Changing a nanobody against dihydrofolate reductase

The target is dihydrofolate reductase from Massilicoli timonensis.

Target sequence: MIACIVCMSPNGVIGKDGVMPWHDPQELHYFKEQTMGKDILMGSVTYAHLPNPLPGRKIHVLTRHTNIIQKEAITLWSEKAAVLDRWKDSDDILMVCGGASIYEQFLPYAKRLYLSILKTNYEGDRFFPAFDEEMWELIEKRQYATFDAYQLQRKTK

Starting nanobody, numbered sequentially rather than by an antibody scheme: QVQLQESGGGLVQAGGSLRLSCAASGTTVKSYAYGWYRQAPGKQREWVAGINFLDDTYYADFVKGRFTISRDNAKNTVFLQMNSLKPEDTAVYYCNRVGYNGPDSGYPWGKGTQVTVSS

Every structure and outcome here is a computed prediction, not a measurement.

Q: The binder's F53, in CDR2, packs against the target's E133 and L152. Which way does predicted binding move with F53Q?

A: Sharply downward, so the starting design remains the baseline. No reliable pose emerges. Polar glutamine is probably a poor substitute for a ring resting on hydrophobic L152.

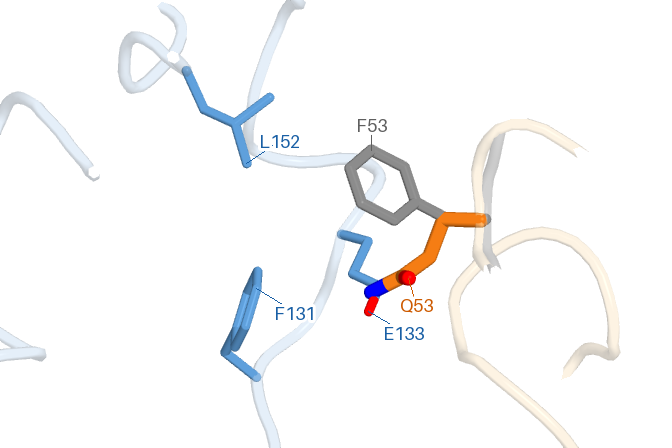
F53Q laid onto the earlier pose near target F131, E133 and L152, with the old side chain gray, the new one orange and target residues blue. The close-ups each come from a single predicted structure, whose polar contacts are dashed; the text goes by what most predictions agree on, which may be fewer bonds.

Q: Y32, in CDR1, lies against the target's D132. If the binder carried Y32K, would its predicted binding get stronger?

A: Yes, and this variant becomes the baseline. K32 forms a salt bridge with target E134, suggesting that a positive charge suits this acidic stretch. Binder F53 gains contact with F131, and Y100 with G12 and F131, while S31 leaves E134.

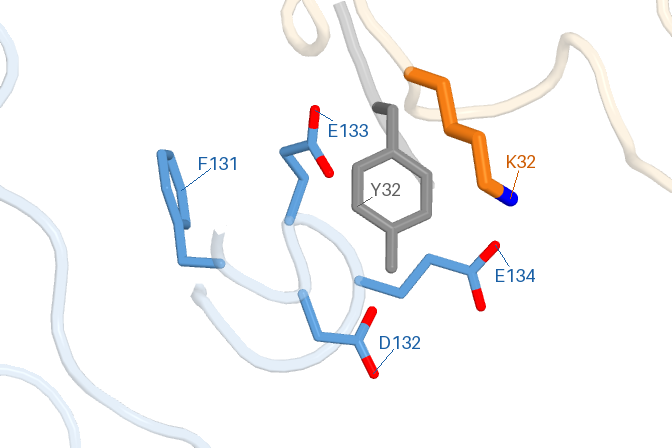
Y32K beside target F131, D132, E133 and E134.

Q: Y58, in CDR2, packs on target P10, I117 and K119 and hydrogen bonds to Y150. Y100, in CDR3, touches target M8, G12, A130 and F131. Is Y58V with Y100F predicted to be enhancing, neutral or detrimental?

A: Detrimental, and neither is kept. V58 loses I117 and the Y150 bond. F100 loses G12 but gains a backbone hydrogen bond with target F128. Valine's shorter reach may matter, though the two effects cannot be separated.

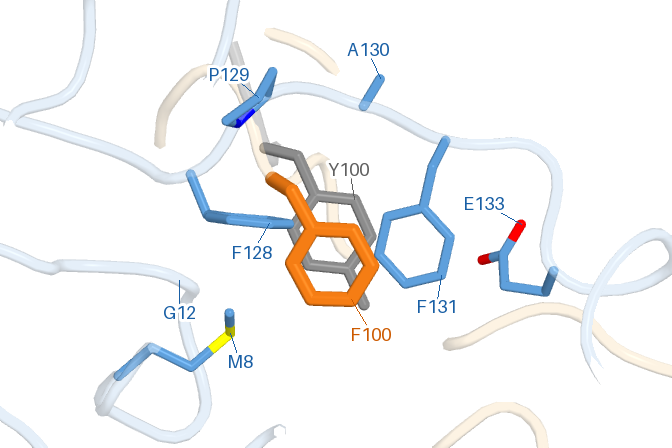
Y100F among target M8, G12, F128, P129, A130, F131 and E133.

Q: D56, in CDR2, makes a salt bridge with target K141, packs on and hydrogen bonds to Y150, and sits near the like-charged D148. In which direction does D56L shift predicted binding?

A: It deteriorates badly, with no dependable pose, and the baseline stays. Leucine can form neither the salt bridge nor the hydrogen bond, which likely outweighs any relief from repulsion by D148.

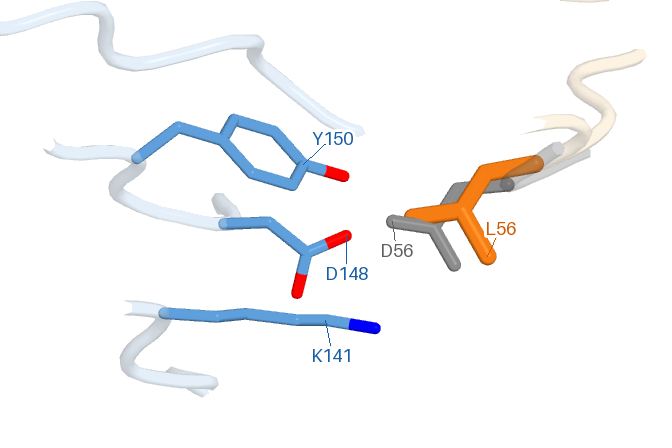
D56L with target K141, D148 and Y150.

Q: N101, in CDR3, rests on target A130 and hydrogen bonds to its backbone. Would N101G strengthen predicted binding?

A: No, it stays about the same, and the baseline is unchanged. G101 makes a backbone-to-backbone hydrogen bond with target F128, and the binder's A33 gains a backbone bond to E133. These may simply offset the lost contacts.

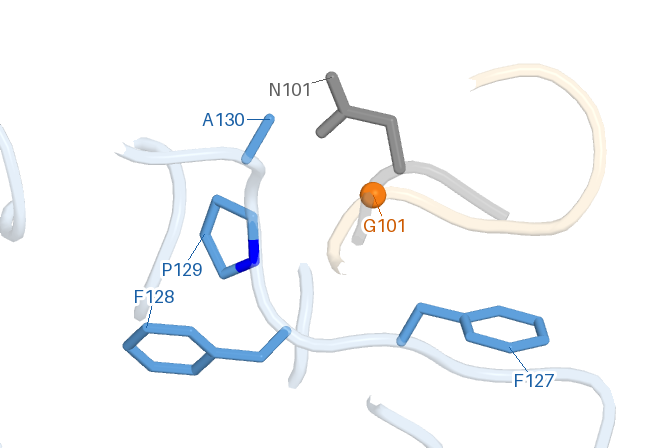
N101G near target F127, F128, P129 and A130.

Q: D56 pairs with target K141 and Y150, while R97, in CDR3, forms a salt bridge with target E133. How would you classify the predicted effect of D56E with R97Y?

A: Strongly detrimental, so both are dropped. The model finds no trustworthy pose. Glutamate keeps the charge but may be too long, and tyrosine cannot make the salt bridge. Either or both could be responsible.

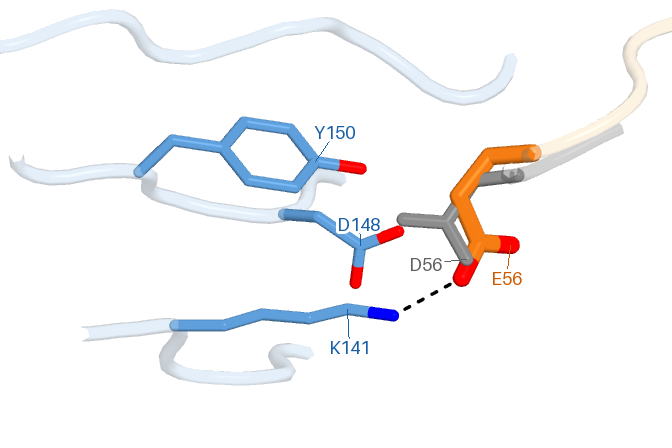
D56E with target K141, D148 and Y150.

Q: R97 pairs with target E133, and N101 bonds to the backbone of target A130. Which way does predicted binding go with R97H and N101V together?

A: Steeply downward, leaving the baseline as it is. H97 offers E133 a hydrogen bond in place of the salt bridge, and V101 only grazes target F127, F128 and A130. Both losses are plausible causes.

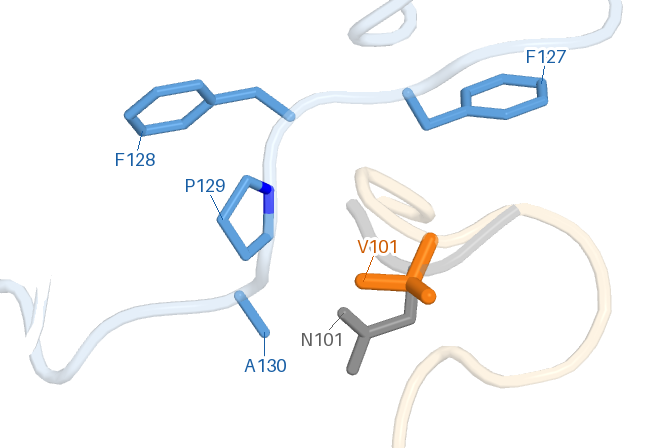
N101V near target F127, F128, P129 and A130.

Q: Y59, in CDR2, only brushes target K119, and N101 contacts target A130. With Y59I and N101G, would predicted binding get stronger?

A: Yes, and both enter the baseline. The backbone bonds from G101 to target F128 and from A33 to target E133 appear again, while I59 makes no lasting contact. Since N101G alone is neutral, Y59I seems to contribute, by itself or in combination, but the contacts do not show how.

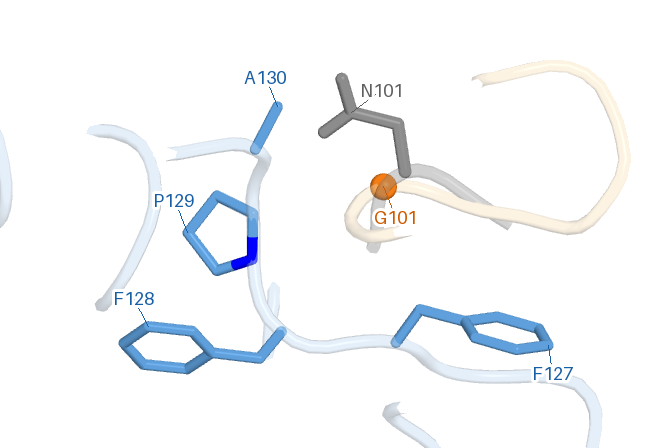
N101G, made alongside Y59I, near target F127, F128, P129 and A130.

Q: F53 now packs against target L115, F131, E133 and L152, and its CDR2 neighbor L54 against target L138 and Y150. Is F53H with L54I expected to be enhancing, neutral or detrimental for affinity?

A: Severely detrimental, with no credible pose, and the baseline stands. As with F53Q, a more polar residue meets a largely hydrophobic patch. Isoleucine's different branching could also hurt, so neither change can be singled out.

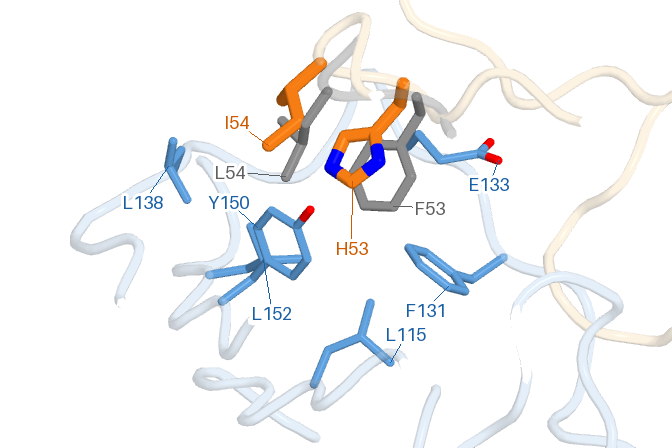
F53H and L54I among target L115, F131, E133, L138, Y150 and L152.

Q: N52, in CDR2, hydrogen bonds to target Y150. What direction does predicted binding take with N52V?

A: Downward, so N52 stays. V52 barely reaches target I117, E133 and Y150, and binder L54 loses its packing on Y150. New contacts form from F53 to target Y150, Y58 to D148, and R97 to the F131 backbone, but apparently do not make up for the missing bond.

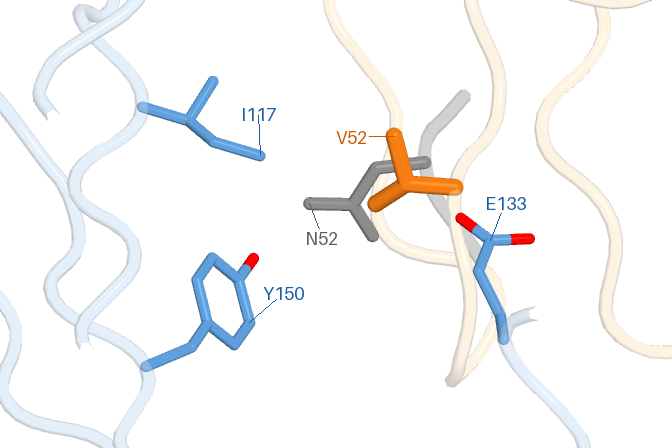
N52V beside target I117, E133 and Y150.

Q: Y58 lies on target P10, I117 and K119 and hydrogen bonds to Y150. Would Y58F make predicted binding stronger?

A: No, it would weaken instead, and the change is discarded. F58 keeps P10 and I117 but loses K119 and the Y150 bond, while binder Y100 slips off G12. The ring alone seems insufficient: the hydroxyl, also missing in Y58V, probably matters.

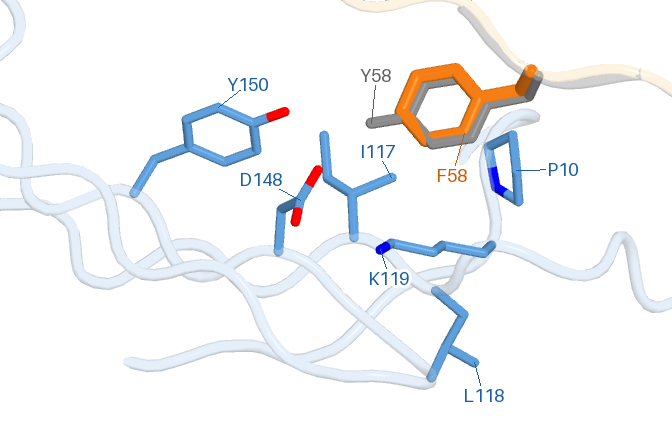
Y58F among target P10, I117, L118, K119, D148 and Y150.

Q: G99, in CDR3, makes only glancing contact with target F127. How does G99P rate for predicted affinity: enhancing, neutral or detrimental?

A: Enhancing, and it joins the baseline. P99 packs against F127. Proline supplies a nonpolar surface for the aromatic ring, and may also stiffen the loop in a useful shape.

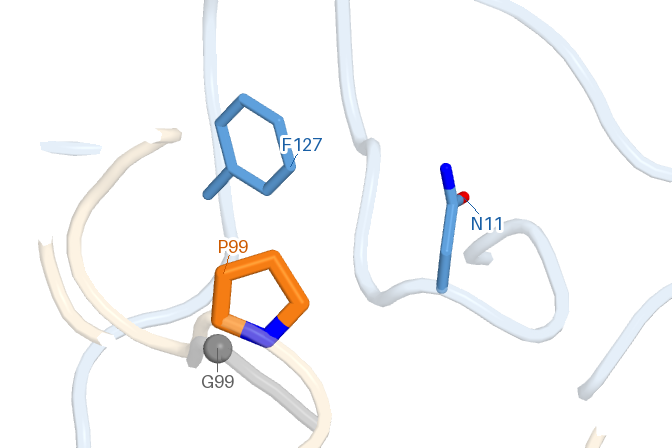
G99P beside target N11 and F127.

Q: G101 shares a backbone hydrogen bond with target F128. Which way does G101L move predicted binding?

A: Far downward, so glycine stays. L101 loses that bond and merely skims target N11 and F127. Binder P99 loses F127, Y100 loses M8 and S31 loses E134, although Y58 gains a hydrogen bond to D148 and Y100 to E133. A bulky nonpolar side chain probably displaces the loop, which would also fit the variant containing valine here.

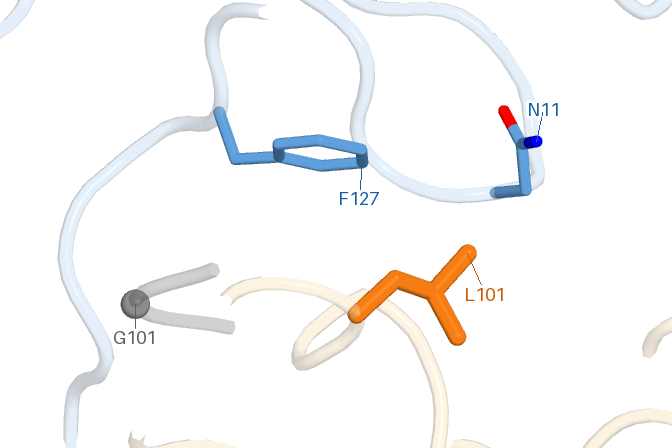
G101L near target N11 and F127, with the old binder laid onto the new pose.

Q: In CDR1, K30 lightly touches target E134, and S31 is again packed against it. Would K30S with S31N strengthen predicted binding?

A: No, it stays about the same, and neither is adopted. S30 has no stable target contact, and N31 packs on E134 as serine does. The lysine's faint contact seems to count for little.

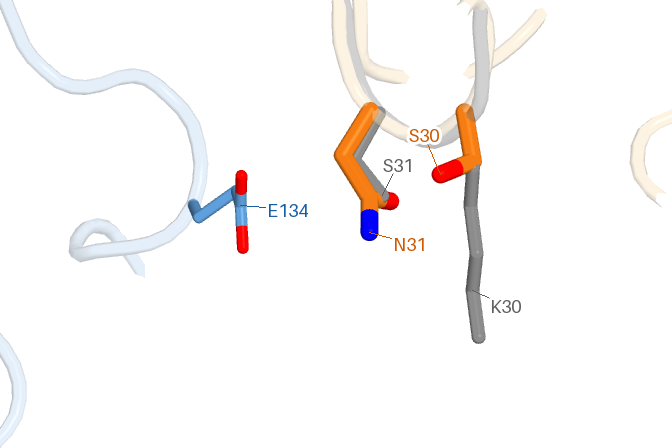
S31N and K30S beside target E134.

Q: With S31 resting on target E134, how would you classify the predicted effect of S31N alone?

A: Neutral, and the baseline keeps serine. N31 maintains the contact, suggesting that either small polar residue serves here.

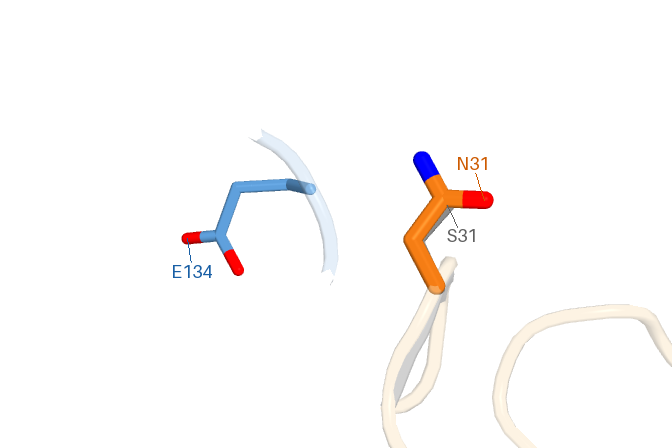
S31N beside target E134.

Q: Y100 packs against target M8, G12, A130 and F131. In which direction does Y100D take predicted binding?

A: It deteriorates greatly, and the baseline holds. D100 retains only A130, with which it forms a backbone hydrogen bond. Binder S31 loses E134, A33 its bond to E133, and P103 its packing on F127. A short, charged side chain probably cannot fill this mostly nonpolar site, and may be repelled by nearby E133.

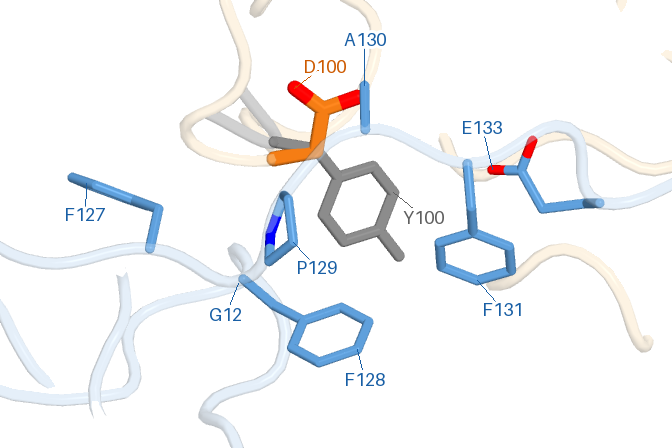
Y100D among target G12, F127, F128, P129, A130, F131 and E133.

The best design overall carries Y32K, Y59I, G99P and N101G. It has a confidently modelled interface and is predicted to bind far better than the starting nanobody.

Final sequence: QVQLQESGGGLVQAGGSLRLSCAASGTTVKSKAYGWYRQAPGKQREWVAGINFLDDTYIADFVKGRFTISRDNAKNTVFLQMNSLKPEDTAVYYCNRVPYGGPDSGYPWGKGTQVTVSS

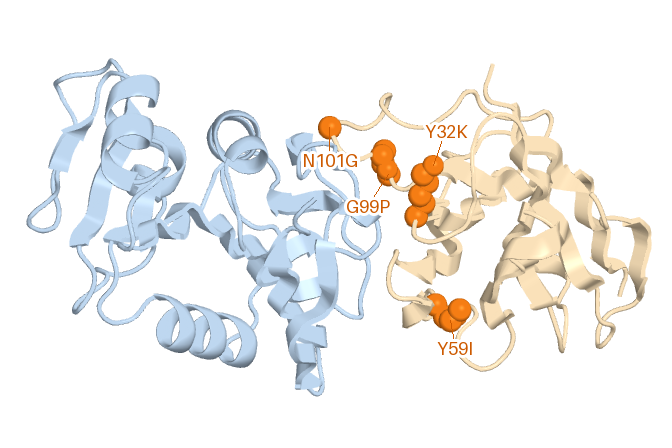
The whole final complex, with the target pale blue, the binder pale orange and side chains that differ from the start as orange spheres.

Against this target, the predictions favor a CDR2 that combines hydrophobic packing with well-placed polar groups. F53 and L54 cover target strand residues L115, L138 and L152, while N52, D56 and Y58 all hydrogen bond to target Y150, and D56 also pairs with K141.

In CDR3, they favor proline at 99 against target F127, an aromatic ring at 100 against M8 and F131, and glycine at 101 beside the F128 backbone, though asparagine does about as well when 101 alone is varied. Positive charge appears to suit the target's helical E133 and E134. R97 pairs with E133, but is only ever changed together with another residue. Lysine is favored over tyrosine at 32, although its salt bridge is not evident in the final model. Binder positions 30 and 31 tolerate the small polar changes tried, and the role of I59 remains unexplained.

The predictions argue against a polar residue at binder position 53, removing the hydrogen-bonding groups at 52, 56 or 58, an acid at 100, and hydrophobic bulk at 101.